The target is bacterial translation initiation factor IF-1.

Target sequence (residues cited without a prefix): MSKEDVIEVQGKVIEVLPYQSYRVELEKSGAQIIAYPSGKMRIKSIKIIEGDSVKVEISPYDLTKGRIVWRDKN

Starting antibody Fv (heavy chain H: and light chain L:, each numbered sequentially): VH: EVQLVESGPALVKPTQTLTLTCSFSGFSLNDGLVVVSWIRQPPGKALEWLALILIVDDETYITYSSSLKTRLTISKDTSKSQVVLTMTNMDPVDTATYYCARIFPDLETKTNYFDLWGRGTLVTVSS VL: QPVLTQPPSASGTPGQRVTISCSGSSSNIGSEDVSWYQQVPGTAPKLLIYGDSNRPSGVPDRFSGSKSATSASLAISGLQSEDEADYYCAAMDRGRGEFQVFGGGTKLTVL

In silico complex, binder last:
Amino acid sequence: MSKEDVIEVQGKVIEVLPYQSYRVELEKSGAQIIAYPSGKMRIKSIKIIEGDSVKVEISPYDLTKGRIVWRDKN
Amino acid sequence: EVQLVESGPALVKPTQTLTLTCSFSGFSLNDGLVVVSWIRQPPGKALEWLALILIVDDETYITYSSSLKTRLTISKDTSKSQVVLTMTNMDPVDTATYYCARIFPDLETKTNYFDLWGRGTLVTVSS
Amino acid sequence: QPVLTQPPSASGTPGQRVTISCSGSSSNIGSEDVSWYQQVPGTAPKLLIYGDSNRPSGVPDRFSGSKSATSASLAISGLQSEDEADYYCAAMDRGRGEFQVFGGGTKLTVL
């Protein structure tokens, strides 16, 4: 693992939540997490909508949230 | 009910390798996000964190106590719902009760903590 | 040499209030949540306090936690004989790269 020890997983946005947060269903398990756009995505004004495929970073040091770092428009 | 149960030898000779198994019931290693850790406690002494395995989908992250990492290996066996800890070159100072524990990510409070502990297994290292 | 410092013992009589301190540094308690674990002799630890001051379901409200700067405190009011146990504080220490560090434990005796 690199020094920025994060896990990257694929998921699908299944719900848009308040405060720029999203419910994401993980691709392989179907488990759900709450995720937030990275600062870079916010600066680029990238819209994330229900149905989008996303790449989510999960840090072992904060398992309560994921960070969306990439979005594939469907 | 969710449970964790440690198993392994009660007695190990110095220099031998210890293998401990943490078995789960009431949840699966395939249930999305699972975090399991090993902690030990020498008789009459403090708790000491050893290792962690984080499983999210097919991705695995592993980290070890910095002082012991050259002696530790943690792995999973998804088909048996088990996590396995291996510790090499055992010494009498490694005599301890070994626990596996689950870490719960509490989304409401945005905190992580050990919410479930196994009952522990005593390992004695002696000639 | 535990990373977090606790008094090795504490005592009180039934009905009293007892506090147990936990001293750390900016790399652990100063920047990370504190949890507390109760360990009755011969048993596994049990979660008592998480997120500095939250009680899980089933933990009586006479147990309370607090944190200031790099120190944490566990308070037990209305002390009862069943509170006789060992108490451990814990926190992550990202500066040392440790997912968890524990205090040395405090043995609480109920007189």
């Amino acid at each position: 693992m690199s020094k920025e020890d994060v896990i990257e997983v694929q998921g699908k946005v299944i719900e848009v939540l308040p405060y720029q947060s999203y419910r994401v269903e993980l691709e392989k398990s179907g488990a759900q997490i709450i995720a937030y756009p990275s600062g870079k995505m916010r600066i680029k004004s990238i819209k994330i909508i229900e149905g989008d495929s996303v790449k989510v970073e999960i840090s072992p040091y904060d398992l309560t949230k994921g960070r969306i770092v990439w979005r594939d428009k469907n | 009910e969710v449970q964790l149960v440690e198993s392994g030898p009660a007695l190990v000779k110095p220099t031998q390798t210890l293998t401990l198994t943490c078995s789960f019931s009431g949840f699966s290693l395939n249930d999305g996000l699972v975090v399991v850790s090993w902690i030990r406690q020498p008789p009459g002494k403090a708790l000491e964190w050893l290792a962690l395995i984080l499983i999210v989908d097919d991705e695995t992250y592993i980290t070890y106590s910095s002082s012991l990492k050259t002696r530790l290996t943690i792995s999973k066996d998804t088909s048996k719902s088990q996590v396995v800890l291996t510790m090499t070159n055992m010494d009498p100072v490694d005599t301890a009760t070994y626990y596996c524990a689950r870490i719960f990510p509490d989304l409401e409070t945005k905190t992580n903590y050990f919410d479930l502990w196994g009952r522990g297994t005593l390992v004695t290292v002696s000639s | 040499q535990p990373v977090l410092t606790q008094p090795p013992s504490a005592s009180g009589t039934p009905g009293q209030r007892v506090t147990i301190s936990c001293s750390g540094s900016s790399s652990n308690i100063g920047s990370e949540d504190v949890s507390w674990y109760q360990q009755v002799p011969g048993t596994a630890p049990k979660l008592l306090i998480y997120g500095d001051s939250n009680r899980p379901s089933g933990v009586p409200d006479r147990f309370s936690g607090s944190k200031s700067a790099t120190s944490a405190s566990l308070a037990i009011s209305g002390l009862q004989s069943e509170d006789e146990a060992d108490y451990y504080c814990a926190a992550m220490d990202r500066g040392r790269g440790e997912f968890q560090v524990f205090g040395g434990g405090t043995k609480l005796t109920v007189l």

All structures and binding effects described here were computed rather than measured.

## Mutant 1

The predicted consequence of H:Tyr61→Gln, in CDR-H2, was essentially unchanged binding. The tyrosine had hydrogen-bonded to the target's Asp5 and rested against Asp5, Ile7 and Pro60. Glutamine lost the bond but kept all three neighbours, suggesting that neither the bond nor the aromatic ring was essential. The starting design remained the incumbent.

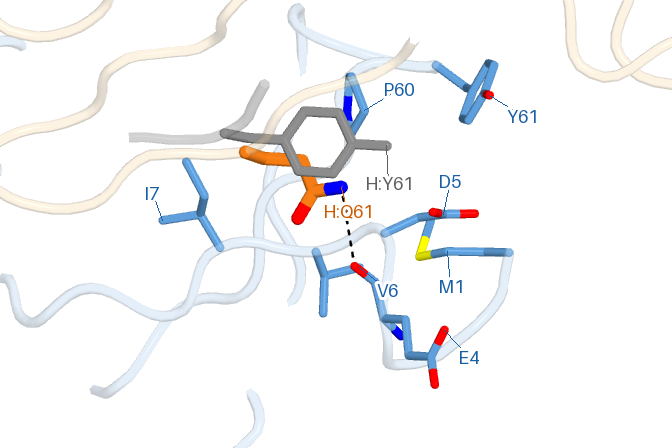
H:Tyr61→Gln near Asp5, Ile7 and Pro60, with the old side chain in gray, the new one in orange and target residues in blue. Only one of the repeated predictions is pictured each time, with dashes for its possible hydrogen bonds; the text follows the consensus of the predictions, so the two can differ.

## Mutant 2

Versus the incumbent, H:Asp58→Glu was predicted to bind about equally well. Both acids lay against Lys28 and formed a salt bridge with it, so this CDR-H2 position apparently had room for an extra methylene group. The neighbouring H:Asp57 added a hydrogen bond to the Glu27 backbone without evident benefit, and the substitution was not kept.

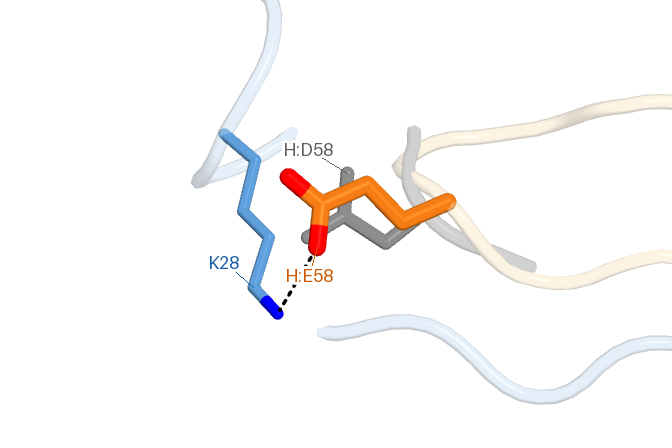
H:Asp58→Glu beside Lys28.

## Mutant 3

The variant combining H:Asp57→Met, H:Asp106→Asn and L:Met92→Tyr was predicted to bind far more weakly than the incumbent. H:Asp57 had touched Leu26 and Lys28 while hydrogen-bonding to the backbone of Lys28 and Ser29 and to the Ser29 side chain. H:Asp106 had only grazed Thr64, and L:Met92 had leaned on the target's Tyr61.

No reliable model of the mutant complex emerged. Methionine cannot reproduce a carboxylate's hydrogen bonds, which made position 57 a plausible cause, although the other substitutions could have contributed.

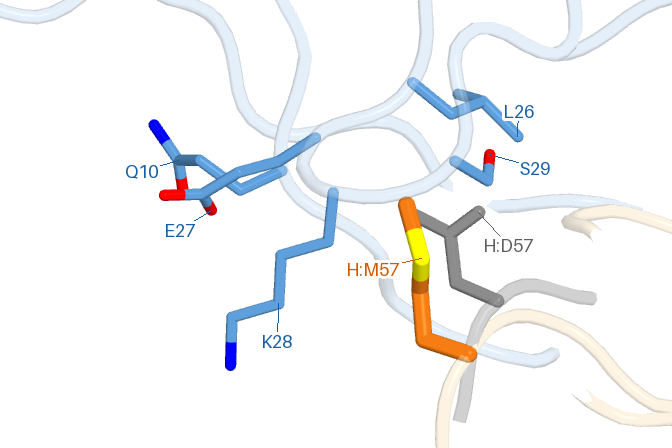
H:Asp57→Met with Leu26, Glu27, Lys28 and Ser29.

## Mutant 4

With H:Thr60→Phe, the antibody was expected to bind about as well as before. Threonine and phenylalanine alike made only marginal contact with Ile7, so the larger ring found no new surface to cover. The adjacent H:Tyr61 lost its own contact with Ile7, and the incumbent stood.

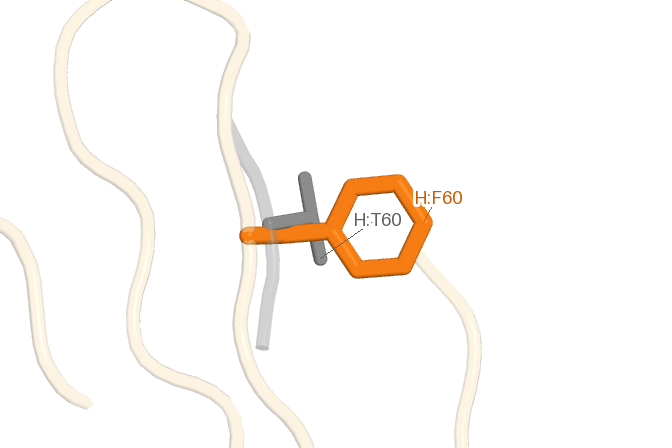
H:Thr60→Phe, with no target residue close enough to be drawn.

## Mutant 5

Together, H:Leu54→Glu, H:Asp58→Met and H:Glu59→Tyr weakened predicted binding. Within CDR-H2, the new glutamate at 54 kept Pro60 and Leu63 but lost Ile7. Methionine at 58 still touched Lys28 but could not form the salt bridge, and tyrosine at 59 retained Val9 while losing Ile7. H:Val56 also exchanged Val9 for Leu63, which H:Val35 no longer reached.

Placing a charge against a nonpolar patch and removing an ion pair could each have been costly, but this mutant did not separate the effects.

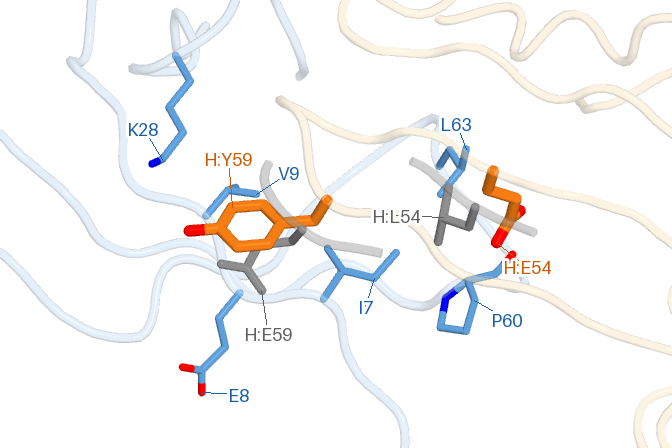
H:Glu59→Tyr and H:Leu54→Glu near Ile7, Val9, Pro60 and Leu63.

## Mutant 6

Versus the incumbent, the combination of H:Gly32→Pro, H:Asp57→Ser and H:Thr60→Ser bound far worse in the prediction. In CDR-H1, proline turned a glancing approach into contact with Ser29, Gly30 and Ala31, including a backbone hydrogen bond to Ser29. Position 60 stayed peripheral.

Serine at 57 hydrogen-bonded to Ser29 and the Glu27 backbone and took over Val9 from H:Val56. However, it gave up the aspartate's contacts with Leu26 and Lys28 and its bonds to the Lys28 and Ser29 backbone. A small neutral hydroxyl may have been a poor replacement for the carboxylate.

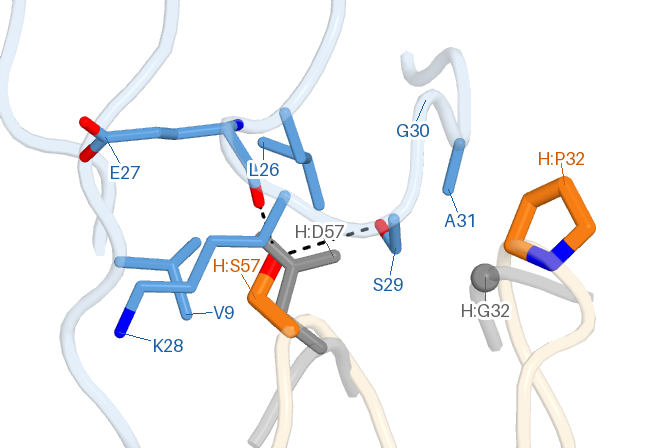
H:Asp57→Ser and H:Gly32→Pro around Leu26, Glu27, Lys28, Ser29 and Ala31.

## Mutant 7

The variant carrying H:Leu33→Met, H:Pro105→Tyr and H:Lys110→Asn was computed to bind more weakly than the incumbent. Position 33 remained at the margin of the interface. In CDR-H3, tyrosine preserved the proline's contacts with Leu63 and Thr64 and added a hydrogen bond to the Pro60 backbone. Asparagine bonded to Thr64, which the lysine had only brushed.

These added bonds did not explain the decline. Removing proline may have loosened the loop, but that possibility was not tested alone.

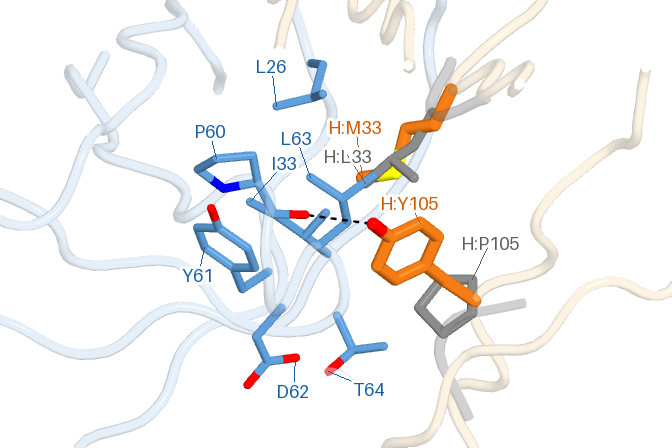
H:Pro105→Tyr and H:Leu33→Met near Leu26, Ile33, Pro60, Leu63 and Thr64.

## Mutant 8

When H:Leu107→Ile and L:Arg94→Lys were made together, the antibody was predicted to bind about equally well. Isoleucine only skimmed Ile34 and Thr64, whereas leucine had rested on Thr64. In CDR-L3, lysine lay against the target's Tyr61 as arginine had, consistent with both offering a long, positively charged side chain to the ring. Neither substitution was retained.

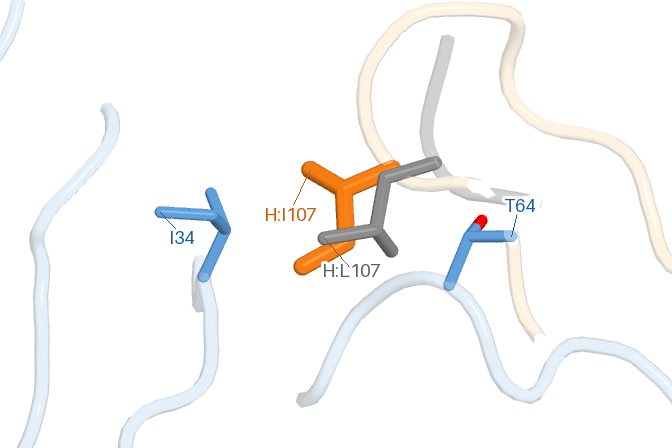
H:Leu107→Ile beside Ile34 and Thr64.

## Mutant 9

The predicted consequence of H:Tyr61→Leu was stronger binding. Like glutamine earlier, leucine gave up the hydrogen bond to Asp5 while staying against Asp5, Ile7 and Pro60, but it also reached Val6. Since glutamine had brought no gain, the advantage probably came from a branched, nonpolar side chain fitting this largely hydrophobic surface. This mutant became the incumbent.

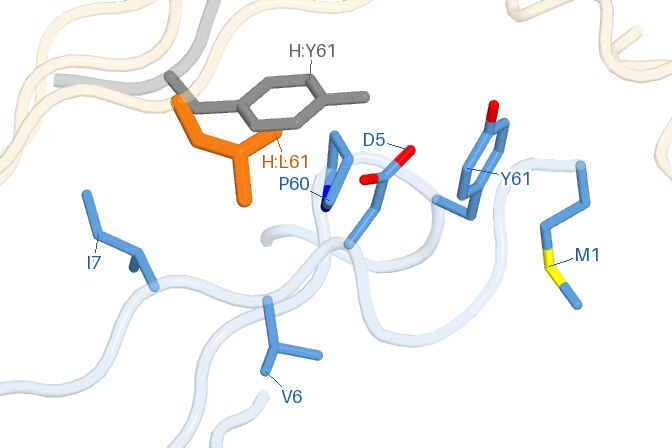
H:Tyr61→Leu among Asp5, Val6, Ile7 and Pro60.

## Mutant 10

Versus the new incumbent, H:Asp57→Ile was predicted to bind worse. Isoleucine touched Lys28 and Ser29 but lost Leu26 and all of the aspartate's hydrogen bonds. The disturbance spread: H:Asp58 lost its salt bridge to Lys28 and H:Val56 left Ile58, although L:Phe99 gained Leu63.

This single substitution showed that position 57 mattered in its own right, probably because the carboxylate held CDR-H2 against the polar Lys28–Ser29 loop. The aspartate was kept.

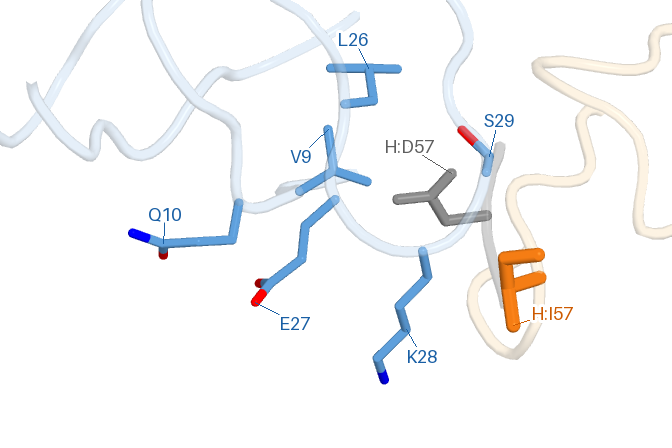
H:Asp57→Ile facing Leu26, Lys28 and Ser29.

## Mutant 11

The variant with H:Leu33→Met, L:Met92→Pro and L:Gly97→Arg was expected to bind more tightly than the incumbent. Methionine at 33 remained peripheral, brushing Ile58 as well as Ala31 and Leu63. In CDR-L3, proline gave up the contact with the target's Tyr61, and arginine, like glycine, scarcely reached that ring.

Elsewhere, H:Asp57 added a bond to the Glu27 backbone, H:Leu61 reached Ser59 and H:Thr63 met Pro60. Meanwhile H:Leu54 lost Leu63, and H:Val56 lost Ile7 and Val9. Direct contacts offered little explanation, so the gain may have reflected altered loop shape. All three substitutions were carried forward.

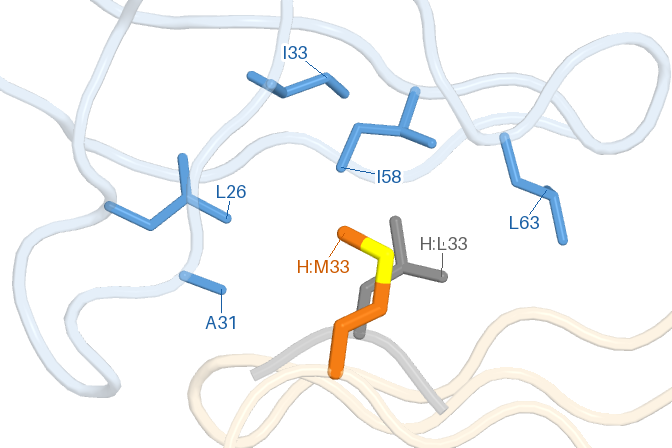
H:Leu33→Met near Ala31, Ile58 and Leu63.

## Mutant 12

With H:Thr60→Glu and H:Leu107→Ile added, the antibody was predicted to bind better still. Glutamate, like threonine, hardly met Ile7. Isoleucine kept the contacts that leucine made with Gln32 and Thr64 in this background, but lost Ile33.

Other changes lay farther away. H:Leu54 reached Ile58, and the framework engaged Lys3 through contact with H:Tyr64 and a backbone hydrogen bond from H:Leu72, while H:Leu61 lost Asp5, Val6 and Ser59. A slight repositioning of the target may have helped, but neither substitution could be credited alone. This mutant became the incumbent.

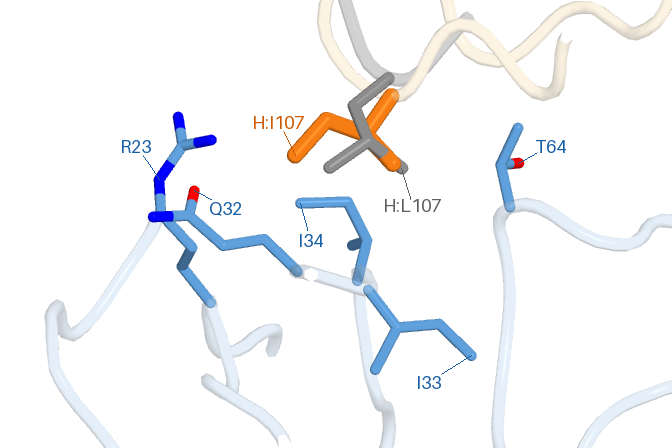
H:Leu107→Ile near Gln32, Ile33 and Thr64.

## Mutant 13

Combining H:Val56→Asp, H:Asp57→Arg and H:Asn112→Gly greatly weakened predicted binding. The valine had sat loosely beside Ile7, Val9, Leu26 and Ile58. The aspartate had bonded along the Glu27–Ser29 loop, and the CDR-H3 asparagine to Asp62 and the Leu63 backbone.

The mutant could not be placed on the target with confidence. Plausible causes included an acid in nonpolar surroundings, a positive charge beside Lys28 and the removal of the asparagine's bonding groups.

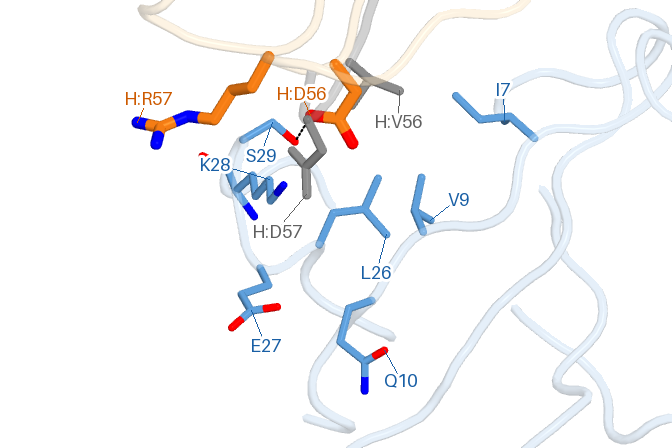
H:Asp57→Arg and H:Val56→Asp near Ile7, Val9, Leu26, Lys28 and Ser29.

## Mutant 14

Versus the incumbent, H:Val35→Ala, H:Glu60→Thr and H:Asn112→Tyr together gave far worse computed binding. Alanine lost the valine's contact with Leu63, and the restored threonine remained marginal. Tyrosine lay across Asp62, Leu63 and Thr64 but made neither of the asparagine's hydrogen bonds.

H:Val56 and H:Asp57 gained contacts on the Ile7–Val9 strand, but H:Leu54 lost Ile58, H:Leu72 its bond to Lys3, and L:Phe99 the target's Tyr61. A poorer fit around Leu63 was a reasonable, though unproven, explanation.

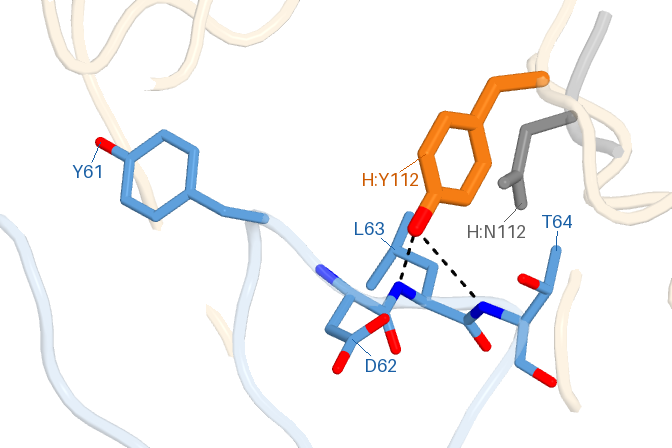
H:Asn112→Tyr beside Asp62, Leu63 and Thr64.

## Mutant 15

The variant with H:Gly32→Pro and H:Thr111→Ser was predicted to bind about as well as the incumbent and was not adopted. Before and after, position 32 only grazed Ser29 and Ala31, and position 111 only grazed Thr64, although H:Met33 now settled against Ala31. The tolerance of proline here suggested that the loss in mutant 6 owed more to H:Asp57→Ser, though the backgrounds differed.

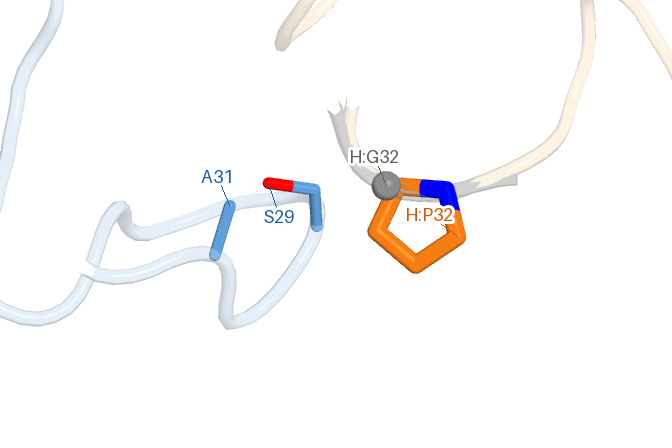
H:Gly32→Pro beside Ser29 and Ala31.

## The final design

Mutant 12 was the best design overall, with a confidently modelled interface and far better predicted binding than the start. It carried H:Leu33→Met, H:Thr60→Glu, H:Tyr61→Leu, H:Leu107→Ile, L:Met92→Pro and L:Gly97→Arg.

Final sequence: VH: EVQLVESGPALVKPTQTLTLTCSFSGFSLNDGMVVVSWIRQPPGKALEWLALILIVDDEELITYSSSLKTRLTISKDTSKSQVVLTMTNMDPVDTATYYCARIFPDIETKTNYFDLWGRGTLVTVSS VL: QPVLTQPPSASGTPGQRVTISCSGSSSNIGSEDVSWYQQVPGTAPKLLIYGDSNRPSGVPDRFSGSKSATSASLAISGLQSEDEADYYCAAPDRGRREFQVFGGGTKLTVL

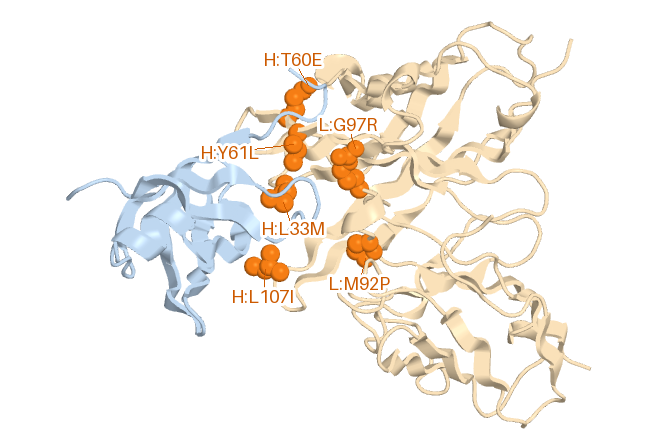
The final complex, with the target in pale blue, the antibody in pale orange and side chains that differ from the start as orange spheres.

## What the target wants

The best-supported preferences in the predictions were aspartate at H:57, bonding to the Glu27–Ser29 loop, and leucine at H:61, covering Ile7 and Pro60. Beside them, either acid at H:58 paired with Lys28.

With less direct evidence, the predictions favored nonpolar side chains at H:54 and H:56, near Ile58, and valine at H:35 and proline at H:105 against Leu63. They also favored a compact hydrogen-bonding asparagine at H:112 for Asp62 and the Leu63 backbone. In the final model, H:Glu59 lay on Ile7 and Val9, H:Ile107 touched Gln32 and Thr64, H:Glu108 paired with Arg23, and the heavy-chain framework met Lys3 and Glu4. L:Arg94, L:Arg97 and L:Phe99 surrounded the target's Tyr61.

The predictions argued against replacing H:Asp57, since every mutant that did so fared worse. Combinations that put acids at H:54 or H:56, shrank H:Val35, or replaced H:Pro105 or H:Asn112 were also disfavored. Extra contacts alone were no assurance of better predicted binding, particularly when they came at the expense of these hydrogen bonds and nonpolar fits.